# Antibody swaps against an inorganic diphosphatase

The target was an inorganic diphosphatase from the Terrabacteria group: MENYLGKRVNVIIDRPLGSNHPKYNLIYTLNYGYIPNTISGDGKEFDCYIIGEFEPLKKYEGYVVAIIKRENDVEDKLVVCREFNKYNKDQIKSLVEFQERFFKSQVVTMIK

The starting antibody Fv, numbered sequentially along each chain: VH: QVQLQQSGAELVKPGASVKLSCKASGYTFTIYPTNWVRQRPEQGLEWIGWILVVMGQIQYNEKFKGKATLTTDTSSSTAYMQLSRLTSEDSAVYFCARESQDDGMDYWGQGTLVTVSA VL: DIVMTQSPATLSVTPGDRVSLSCRASQSLGRFLHWYQQKSHESPRLLIKYIKARESGIPSRFSGSGSGSDFTLSINSVEPEDVGVYYCQNDLVLPLTFGAGTKLELK

Co-folded model of the target and the binder:
């Protein structure tokens, strides 16, 4: 997954900004989706957060700027935005807190 | 070694209640939803509801509201389902199943047979 | 509620056959479609999630495809151990719903 850091990707949004999760008591404060046809040849596509966008989207093209590494047996998530080096780890952590606060996770970036 | 161990078979009379248990091991019980699913004889699978401790959330299929009550004991990593006012239509195998945080019911208990007979 | 319609209800096969099991949802699910296998006297087992992602330990002869509201589970060379009932499941909205199942049996 770390080999995606810095790569340009296309994201399909399936949890638009402002939407309610249909199963959990959770409101998406950003766009959330997945990268189709990703390296995991078994058809498992990487999930990702879109940061720095302020309207609900259906699709998005941007750069992978971070990885959210969750502990235990939960899956890691990518973080995508339009600009490199605009957000530091603490800013990214704050933006994904709405969901990540329920897990033990770390933010991994290209820098530091 | 994710494992869900369910309580044993129940034979009960109409009008009674039964409380089924589902003991989780090999994972952090509080951060994964526990689903309950019914399978009546010669029928498919019906989702009853789920409970997720970390979010303080319980959800029911409307069909089972008033019939099923979901609870947990986090100190023993055990989920419970009470079935009330039982009728012959409630005779079934009842499964508990863990929901992956990446969706899908990835681990299931062995099922508990409930037989409601006069 | 989202209705999941599976066909055929029963599929009789010979080992080595290539088979396809159909699942149709009453509305578009996006990728929120999962497949389960239930063998006789066993609990259901998650096979494939998100249309095409095989779970760990699932043989590569199983594959999923489709989009929107039409989905297919394929087994490219059936083995005797594949006998059982296969269920598709809506995971887009509550209540979670399953199809009635396709029973795979040997001739």
């Amino acid at each position: 997954m770390e080999n995606y850091l810095g790569k340009r990707v296309n994201v399909i949004i399936d949890r638009p900004l402002g939407s309610n999760h249909p199963k959990y008591n959770l409101i998406y404060t950003l766009n959330y989706g997945y990268i189709p046809n990703t390296i995991s040849g078994d058809g498992k596509e990487f999930d990702c957060y879109i940061i720095g966008e302020f309207e609900p989207l259906k699709k998005y093209e941007g750069y992978v700027v971070a990885i959210i590494k969750r502990e235990n047996d939960v899956e890691d998530k990518l973080v995508v935005c339009r600009e490199f080096n605009k957000y530091n780890k603490d800013q990214i952590k704050s933006l994904v807190e709405f969901q990540e606060r329920f897990f033990k996770s770390q933010v991994v970036t290209m820098i530091k | 070694q994710v494992q869900l161990q369910q309580s044993g078979a129940e034979l009960v009379k109409p009008g009674a209640s039964v409380k089924l248990s589902c003991k989780a091991s090999g994972y952090t019980f509080t951060i994964y939803p526990t689903n309950w699913v019914r399978q009546r004889p010669e029928q498919g699978l019906e989702w009853i509801g789920w409970i997720l401790v970390v979010m303080g959330q319980i959800q029911y299929n409307e069909k089972f509201k008033g019939k099923a009550t979901l609870t947990t004991d986090t100190s023993s990593s055990t989920a419970y389902m009470q079935l009330s006012r039982l009728t012959s239509e409630d005779s079934a195998v009842y499964f508990c199943a863990r929901e992956s945080q990446d969706d899908g019911m990835d681990y299931w208990g062995q099922g508990t047979l409930v037989t409601v007979s006069a | 509620d989202i209705v999941m319609t599976q066909s055929p209800a029963t599929l009789s096969v010979t080992p080595g056959d290539r088979v396809s099991l159909s699942c149709r949802a009453s509305q578009s699910l996006g990728r929120f479609l999962h497949w389960y296998q239930q063998k006789s006297h066993e609990s259901p087992r998650l096979l494939i999630k998100y249309i095409k992602a095989r779970e760990s330990g699932i043989p590569s002869r199983f594959s999923g495809s489709g989009s929107g509201s039409d989905f297919t589970l394929s087994i490219n060379s059936v083995e005797p151990e594949d006998v059982g009932v296969y269920y598709c499941q809506n995971d887009l909205v509550l209540p979670l719903t399953f199809g009635a199942g396709t029973k795979l049996e040997l001739k």

All structures and binding effects here were computed, and none was tested experimentally.

## Round 1

Heavy-chain p.Arg98Ser + p.Asp102Glu accompanied light-chain p.Asp91Lys. Arg98 had no steady target contact, Asp102 formed salt bridges with target Lys44 and Lys77, and Asp91 paired with target Lys23.

The swaps were predicted to destabilize the complex severely and were dropped. No reliable binding pose emerged. Placing a positive charge opposite Lys23 was a plausible cause, though not an isolated one.

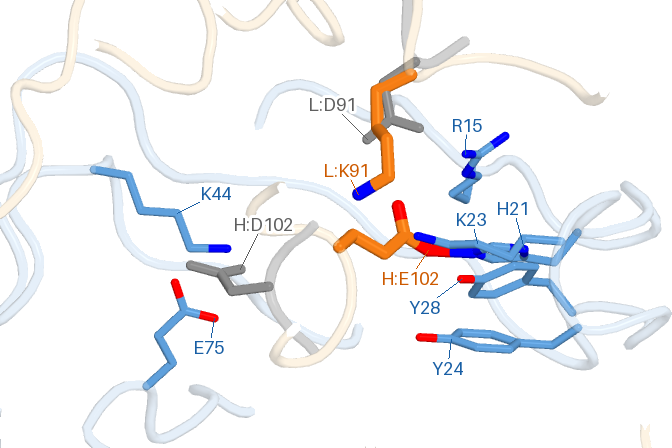
Heavy-chain p.Asp102Glu and light-chain p.Asp91Lys near target Lys23 and Lys44, with old side chains gray, new ones orange and target residues blue. The close-ups each come from a single predicted structure, whose polar contacts are dashed; some don't hold up in repeat predictions, and the text doesn't count them.

## Round 2

Light-chain p.Arg31Ile + p.Tyr50Phe altered CDR-L1 and CDR-L2. Arg31 formed salt bridges with target Asp14 and Asp47 and rested on Tyr34, while Tyr50 grazed target Lys44.

Predicted affinity fell far below that of the starting design, which was kept. The antibody could not be placed with confidence, perhaps because isoleucine offered no charge to the acidic patch.

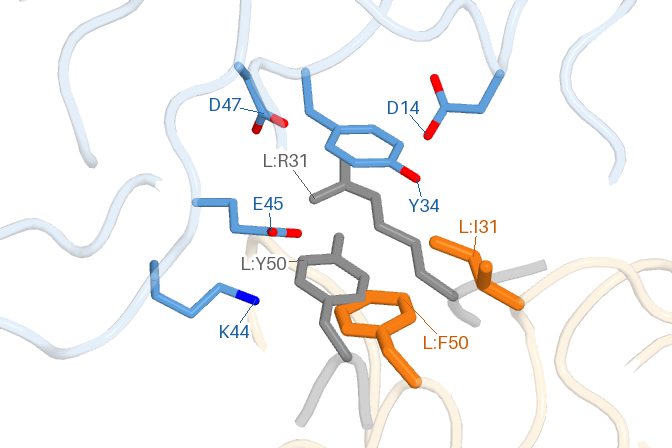
Light-chain p.Arg31Ile + p.Tyr50Phe with target Asp14, Tyr34, Lys44 and Asp47.

## Round 3

Heavy-chain p.Tyr32Pro + p.Met55Leu joined light-chain p.Arg31His. Tyr32 brushed target Asp73 and Val74, Met55 lay against target Tyr24 and Phe102, and Arg31 held the acidic patch.

This set greatly underperformed the start in the predictions and was discarded. Its pose was uncertain. Histidine, shorter and mostly neutral, probably substituted poorly for arginine, although proline could also have distorted CDR-H1.

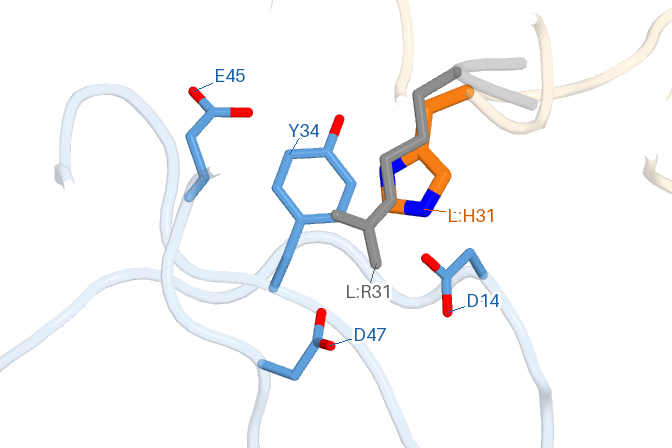
Light-chain p.Arg31His with target Asp14, Tyr34, Glu45 and Asp47.

## Round 4

Heavy-chain p.Asp102Val was paired with light-chain p.Val93Tyr. Asp102, in CDR-H3, bridged target Lys44 and Lys77 but also sat near the like-charged Asp47 and Glu75. Val93 only skimmed target Pro22.

The predicted result was a much poorer binder, so the start stood. Without a dependable pose, the cause was unclear: valine could form no salt bridges, and tyrosine might have crowded CDR-L3.

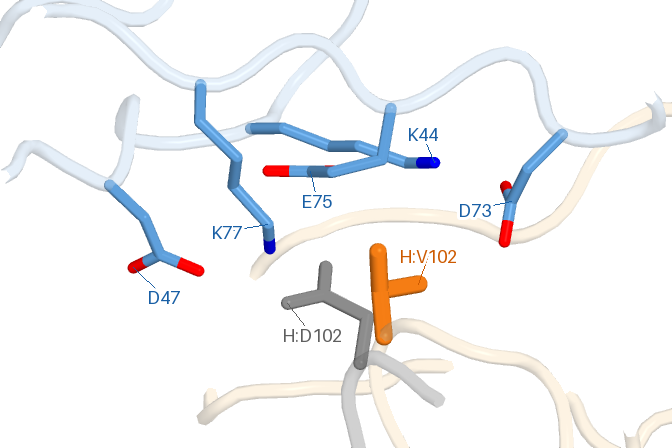
Heavy-chain p.Asp102Val among target Lys44, Asp47, Glu75 and Lys77.

## Round 5

Heavy-chain p.Gln101Phe + p.Asp103Tyr put aromatic rings into CDR-H3. Gln101 lay against target Val74 and Phe103, and Asp103 formed a salt bridge with target Lys23.

The pair was predicted to stabilize the complex and became the best design so far. Phe101 nestled against target Tyr24 and Phe103, while Tyr103 met target Lys44 and Glu75 and hydrogen-bonded to Lys77. Heavy-chain Glu99 gained a hydrogen bond to target Tyr24. Heavy-chain Asp102 left target Lys77 and the nearby acids, gaining a salt bridge with Arg15 and a hydrogen bond to His21. Aromatic packing and reduced repulsion probably both helped.

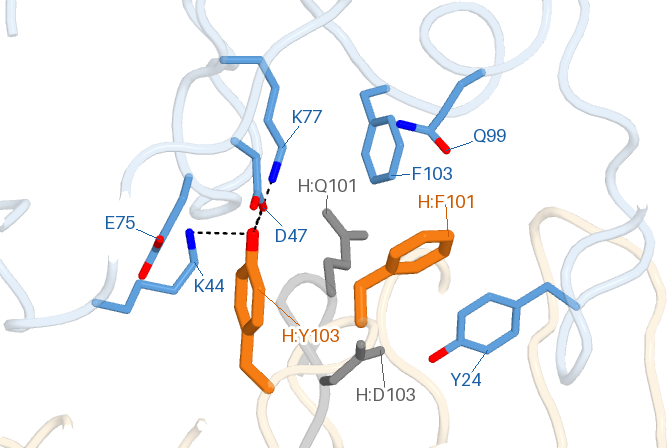
Heavy-chain p.Gln101Phe + p.Asp103Tyr with target Tyr24, Lys44, Glu75, Lys77 and Phe103.

## Round 6

Heavy-chain p.Thr28Arg came with light-chain p.Arg31Ile + p.Leu94Val. Thr28 grazed target Asn72, and Leu94 leaned on target Lys23. Arg31 still paired with target Asp14 and Asp47, though near the like-charged Lys44.

Modeled affinity weakened sharply, and the round 5 design stayed. No trustworthy pose was found. Every set removing Arg31 had now fared this way, suggesting that its charge mattered, although it was never swapped alone.

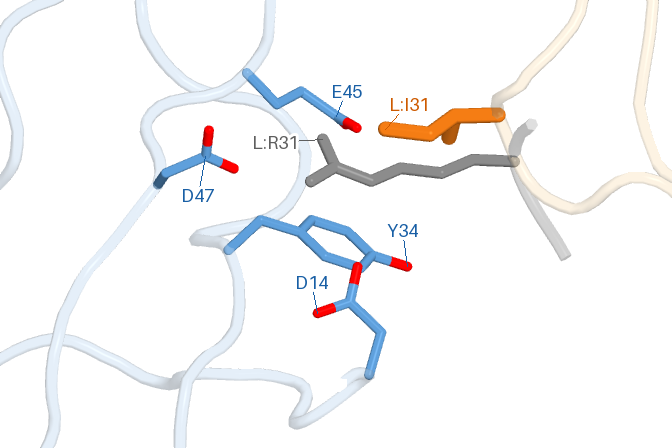
Light-chain p.Arg31Ile facing target Asp14, Tyr34, Glu45 and Asp47.

## Round 7

Heavy-chain p.Gln57Thr was combined with light-chain p.Asp91Tyr. Gln57 lay along target Tyr24 and Asn25, hydrogen-bonding to the backbone of Lys23 and Asn25. Asp91 paired with the charge of Lys23.

The computed design trailed the best design so far by a wide margin and was set aside. Its placement was unresolved. Threonine may have been too short to reach the backbone, and tyrosine could not replace the salt bridge.

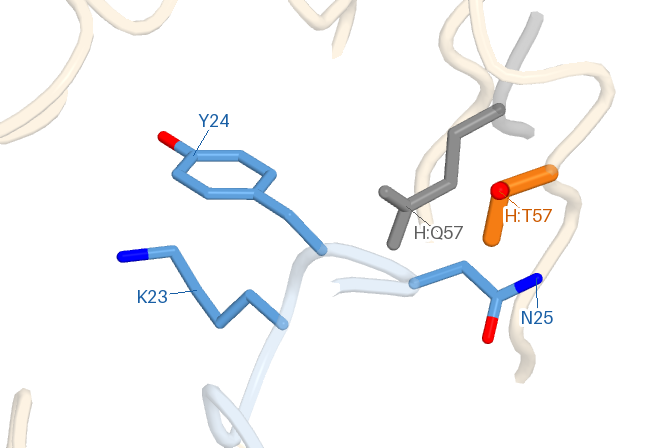
Heavy-chain p.Gln57Thr beside target Lys23, Tyr24 and Asn25.

## Round 8

Heavy-chain p.Glu99Gln accompanied light-chain p.Ala53Phe. Glu99 formed a salt bridge with target Lys23 and a hydrogen bond to Tyr24. Ala53, in CDR-L2, touched target Lys44.

Against the best design so far, these swaps gave a better predicted binder, and both were carried forward. Phe53 spread across target Ile39, Gly43, Lys44 and Glu45, whereas Gln99 kept only faint contact. Light-chain Asp91 gained a backbone hydrogen bond with target Lys23, while heavy-chain Gln57 lost its bond to target Asn25. The ring's broad coverage plausibly outweighed the lost polar contacts, but neither swap was tried alone.

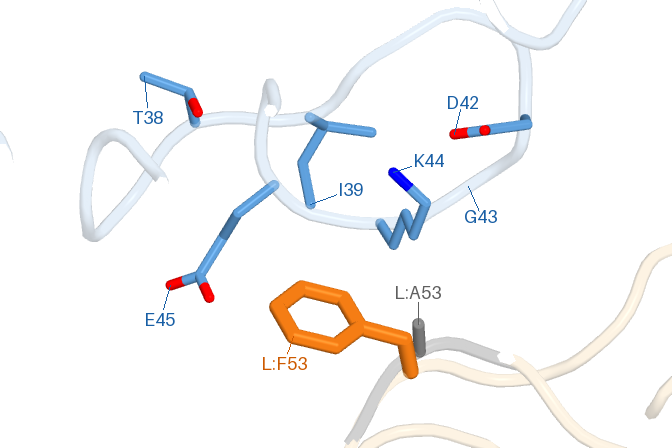
Light-chain p.Ala53Phe with target Ile39, Gly43, Lys44 and Glu45.

## Round 9

Light-chain p.Phe32Tyr + p.Asp91Gly added a hydroxyl and removed an acid. Phe32 rested on target Asp14, while Asp91 held target Lys23 through a salt bridge and a backbone hydrogen bond.

The modeled complex was strongly destabilized, leaving the round 8 design in place. Tyr32 hydrogen-bonded to target Asp14 and Arg15, and Gly91 kept the backbone bond. The missing salt bridge was the likelier liability, especially with heavy-chain Glu99 and Asp103 already gone.

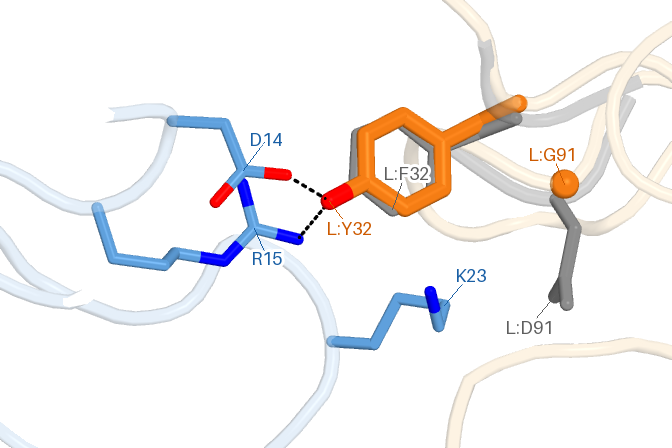
Light-chain p.Phe32Tyr + p.Asp91Gly with target Asp14, Arg15 and Lys23.

## Round 10

Light-chain p.Phe53Tyr + p.Leu92Trp enlarged both side chains. Phe53 covered target Ile39 and Gly43 through Glu45, while Leu92 skimmed target Pro22 and Lys23.

Predicted affinity weakened, and neither swap was kept. Tyr53 preserved the packing and added a hydrogen bond to target Glu45, and Trp92 settled against target Arg15 and Pro22. These added contacts did not explain the decline.

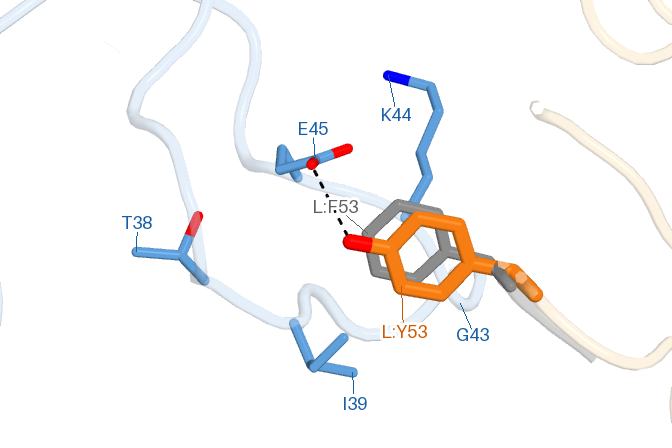
Light-chain p.Phe53Tyr with target Ile39, Gly43, Lys44 and Glu45.

## Round 11

Light-chain p.Gly30Ser + p.Leu94Ala altered CDR-L1 and CDR-L3. Gly30 had no lasting target contact, and Leu94 pressed against target Lys23.

In the predictions, the pair heavily underperformed the best design so far and was dropped. Ser30 just reached target Asp14, and Ala94 only brushed target Pro22 and Lys23. Light-chain Leu96 now met that lysine, but heavy-chain Gln57 lost its bond to the lysine's backbone. Alanine probably covered the long, nonpolar stem of Lys23 too sparsely.

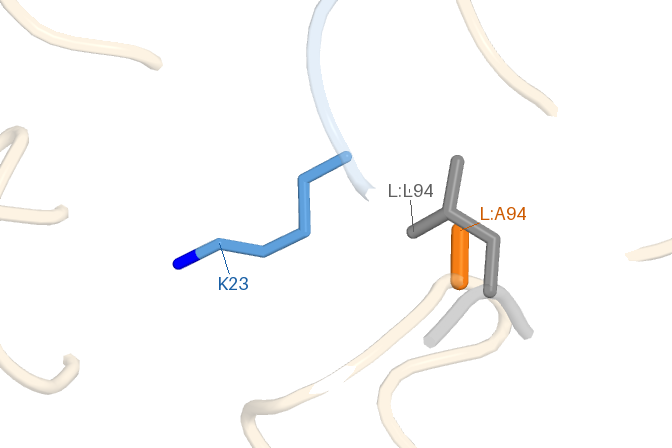
Light-chain p.Leu94Ala beside target Lys23.

## Round 12

Heavy-chain p.Tyr103Gly joined light-chain p.Phe32Tyr + p.Val93Ser. Tyr103 lay against target Lys44 and Glu75 and hydrogen-bonded to Asp47 and Lys77. Phe32 touched target Asp14, and Val93 touched target Pro22.

The predicted binder was better, and this became the best design so far. Tyr32 hydrogen-bonded to target Asp14 and Arg15 and lay against the arginine. Gly103 had no steady contact and Ser93 little, but heavy-chain Phe101 gained a backbone hydrogen bond with target Lys23. Tyrosine's hydroxyl seemed to suit the charged patch, and glycine may have let CDR-H3 settle. The return of Tyr32 also pointed to losing Asp91 as the trouble in round 9.

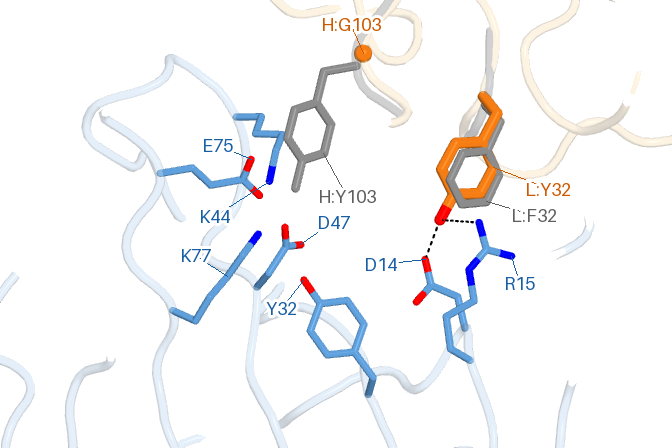
Heavy-chain p.Tyr103Gly and light-chain p.Phe32Tyr with target Asp14, Arg15, Lys44, Asp47, Glu75 and Lys77.

## Round 13

The swaps were light-chain p.Gly30Ser + p.Leu92Asn + p.Leu94Ala. Gly30 made no steady contact, Leu92 grazed target Pro22 and Lys23, and Leu94 supported that lysine.

The set was predicted to destabilize the complex, so the round 12 design remained. All the new side chains touched the target only lightly. Heavy-chain Gln57 regained contacts with target Tyr24 and Asn25, apparently too little to offset the thinner packing on Lys23.

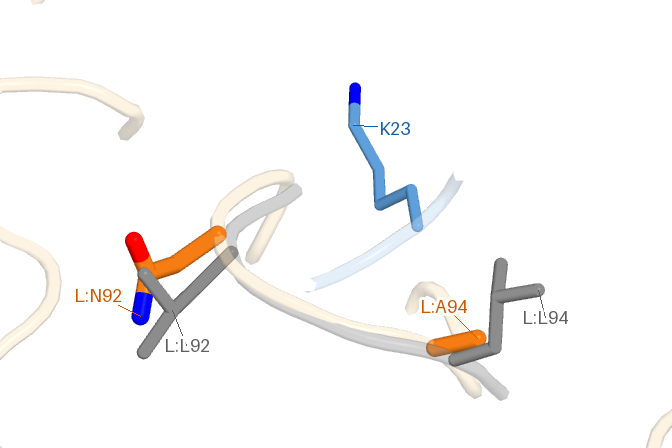
Light-chain p.Leu92Asn + p.Leu94Ala near target Lys23.

## Round 14

Light-chain p.Leu94Ala + p.Pro95Tyr changed neighbors in CDR-L3. Leu94 lay against target Lys23, while Pro95 made no lasting target contact.

Computed affinity dropped steeply, and the pair was discarded. Ala94 scarcely reached the target, and Tyr95 found no steady partner. Heavy-chain Phe101 lost its bond with target Lys23, and heavy-chain Asp102 left target Arg15 and His21 and neared the like-charged Asp47. Removing a loop-shaping proline may have compounded the loss of leucine.

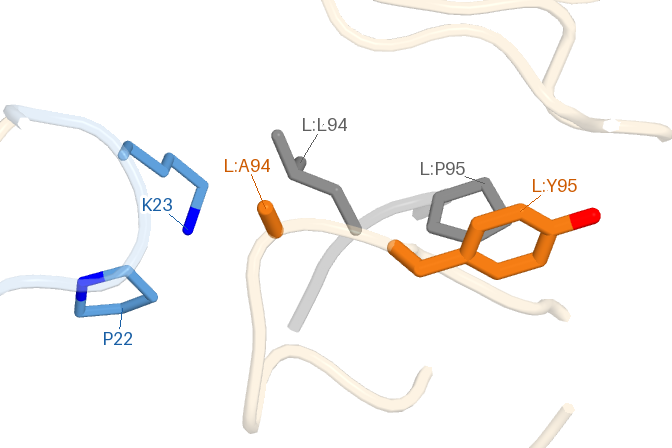
Light-chain p.Leu94Ala + p.Pro95Tyr near target Pro22 and Lys23.

## Round 15

Heavy-chain p.Gln57Thr + p.Asp102Pro accompanied light-chain p.Tyr32Phe. Gln57 bonded to the backbone of target Lys23. Asp102 formed salt bridges with target Arg15 and Lys23 and hydrogen-bonded to His21, while Tyr32 bonded to target Asp14 and Arg15.

The set fell far short of the best design so far in the predictions and was not kept. No convincing pose emerged. Each swap removed a group that had made polar contacts, so any could have contributed.

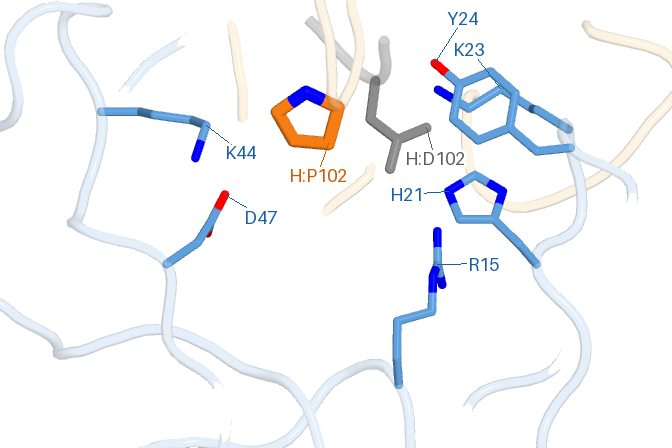
Heavy-chain p.Asp102Pro with target Arg15, His21 and Lys23.

## The resulting design and what the target favored

The round 12 design was the overall best, with a confidently modeled interface and far better predicted binding than the start. It carried heavy-chain p.Glu99Gln + p.Gln101Phe + p.Asp103Gly and light-chain p.Phe32Tyr + p.Ala53Phe + p.Val93Ser.

Its sequence: VH: QVQLQQSGAELVKPGASVKLSCKASGYTFTIYPTNWVRQRPEQGLEWIGWILVVMGQIQYNEKFKGKATLTTDTSSSTAYMQLSRLTSEDSAVYFCARQSFDGGMDYWGQGTLVTVSA VL: DIVMTQSPATLSVTPGDRVSLSCRASQSLGRYLHWYQQKSHESPRLLIKYIKFRESGIPSRFSGSGSGSDFTLSINSVEPEDVGVYYCQNDLSLPLTFGAGTKLELK

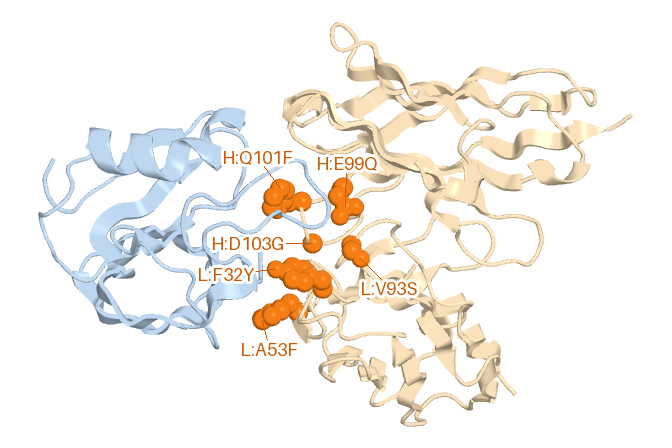
The whole final complex, with the target pale blue, the antibody pale orange and side chains differing from the start as orange spheres.

The predictions favored surrounding target Lys23 with acids at light-chain 91 and heavy-chain 102, leucine at light-chain 94 against its stem, and heavy-chain Gln57 reaching its backbone. They also favored light-chain Arg31 facing target Asp14, Glu45 and Asp47, and the hydroxyl of light-chain Tyr32 at target Asp14 and Arg15.

Aromatic and other nonpolar side chains suited the remaining surface. Heavy-chain Trp50, Leu52, Met55 and Phe101 gathered around target Tyr24, heavy-chain Val54 and Met55 met target Phe102, and light-chain Phe53 covered target Ile39, Lys44 and Glu45. Heavy-chain 99 and 103 did not need their original acids.

Although swaps were only tried in combination, the predictions argued against replacing light-chain Arg31 or Asp91, shortening light-chain Leu94 or heavy-chain Gln57, and replacing heavy-chain Asp102, even with a longer acid.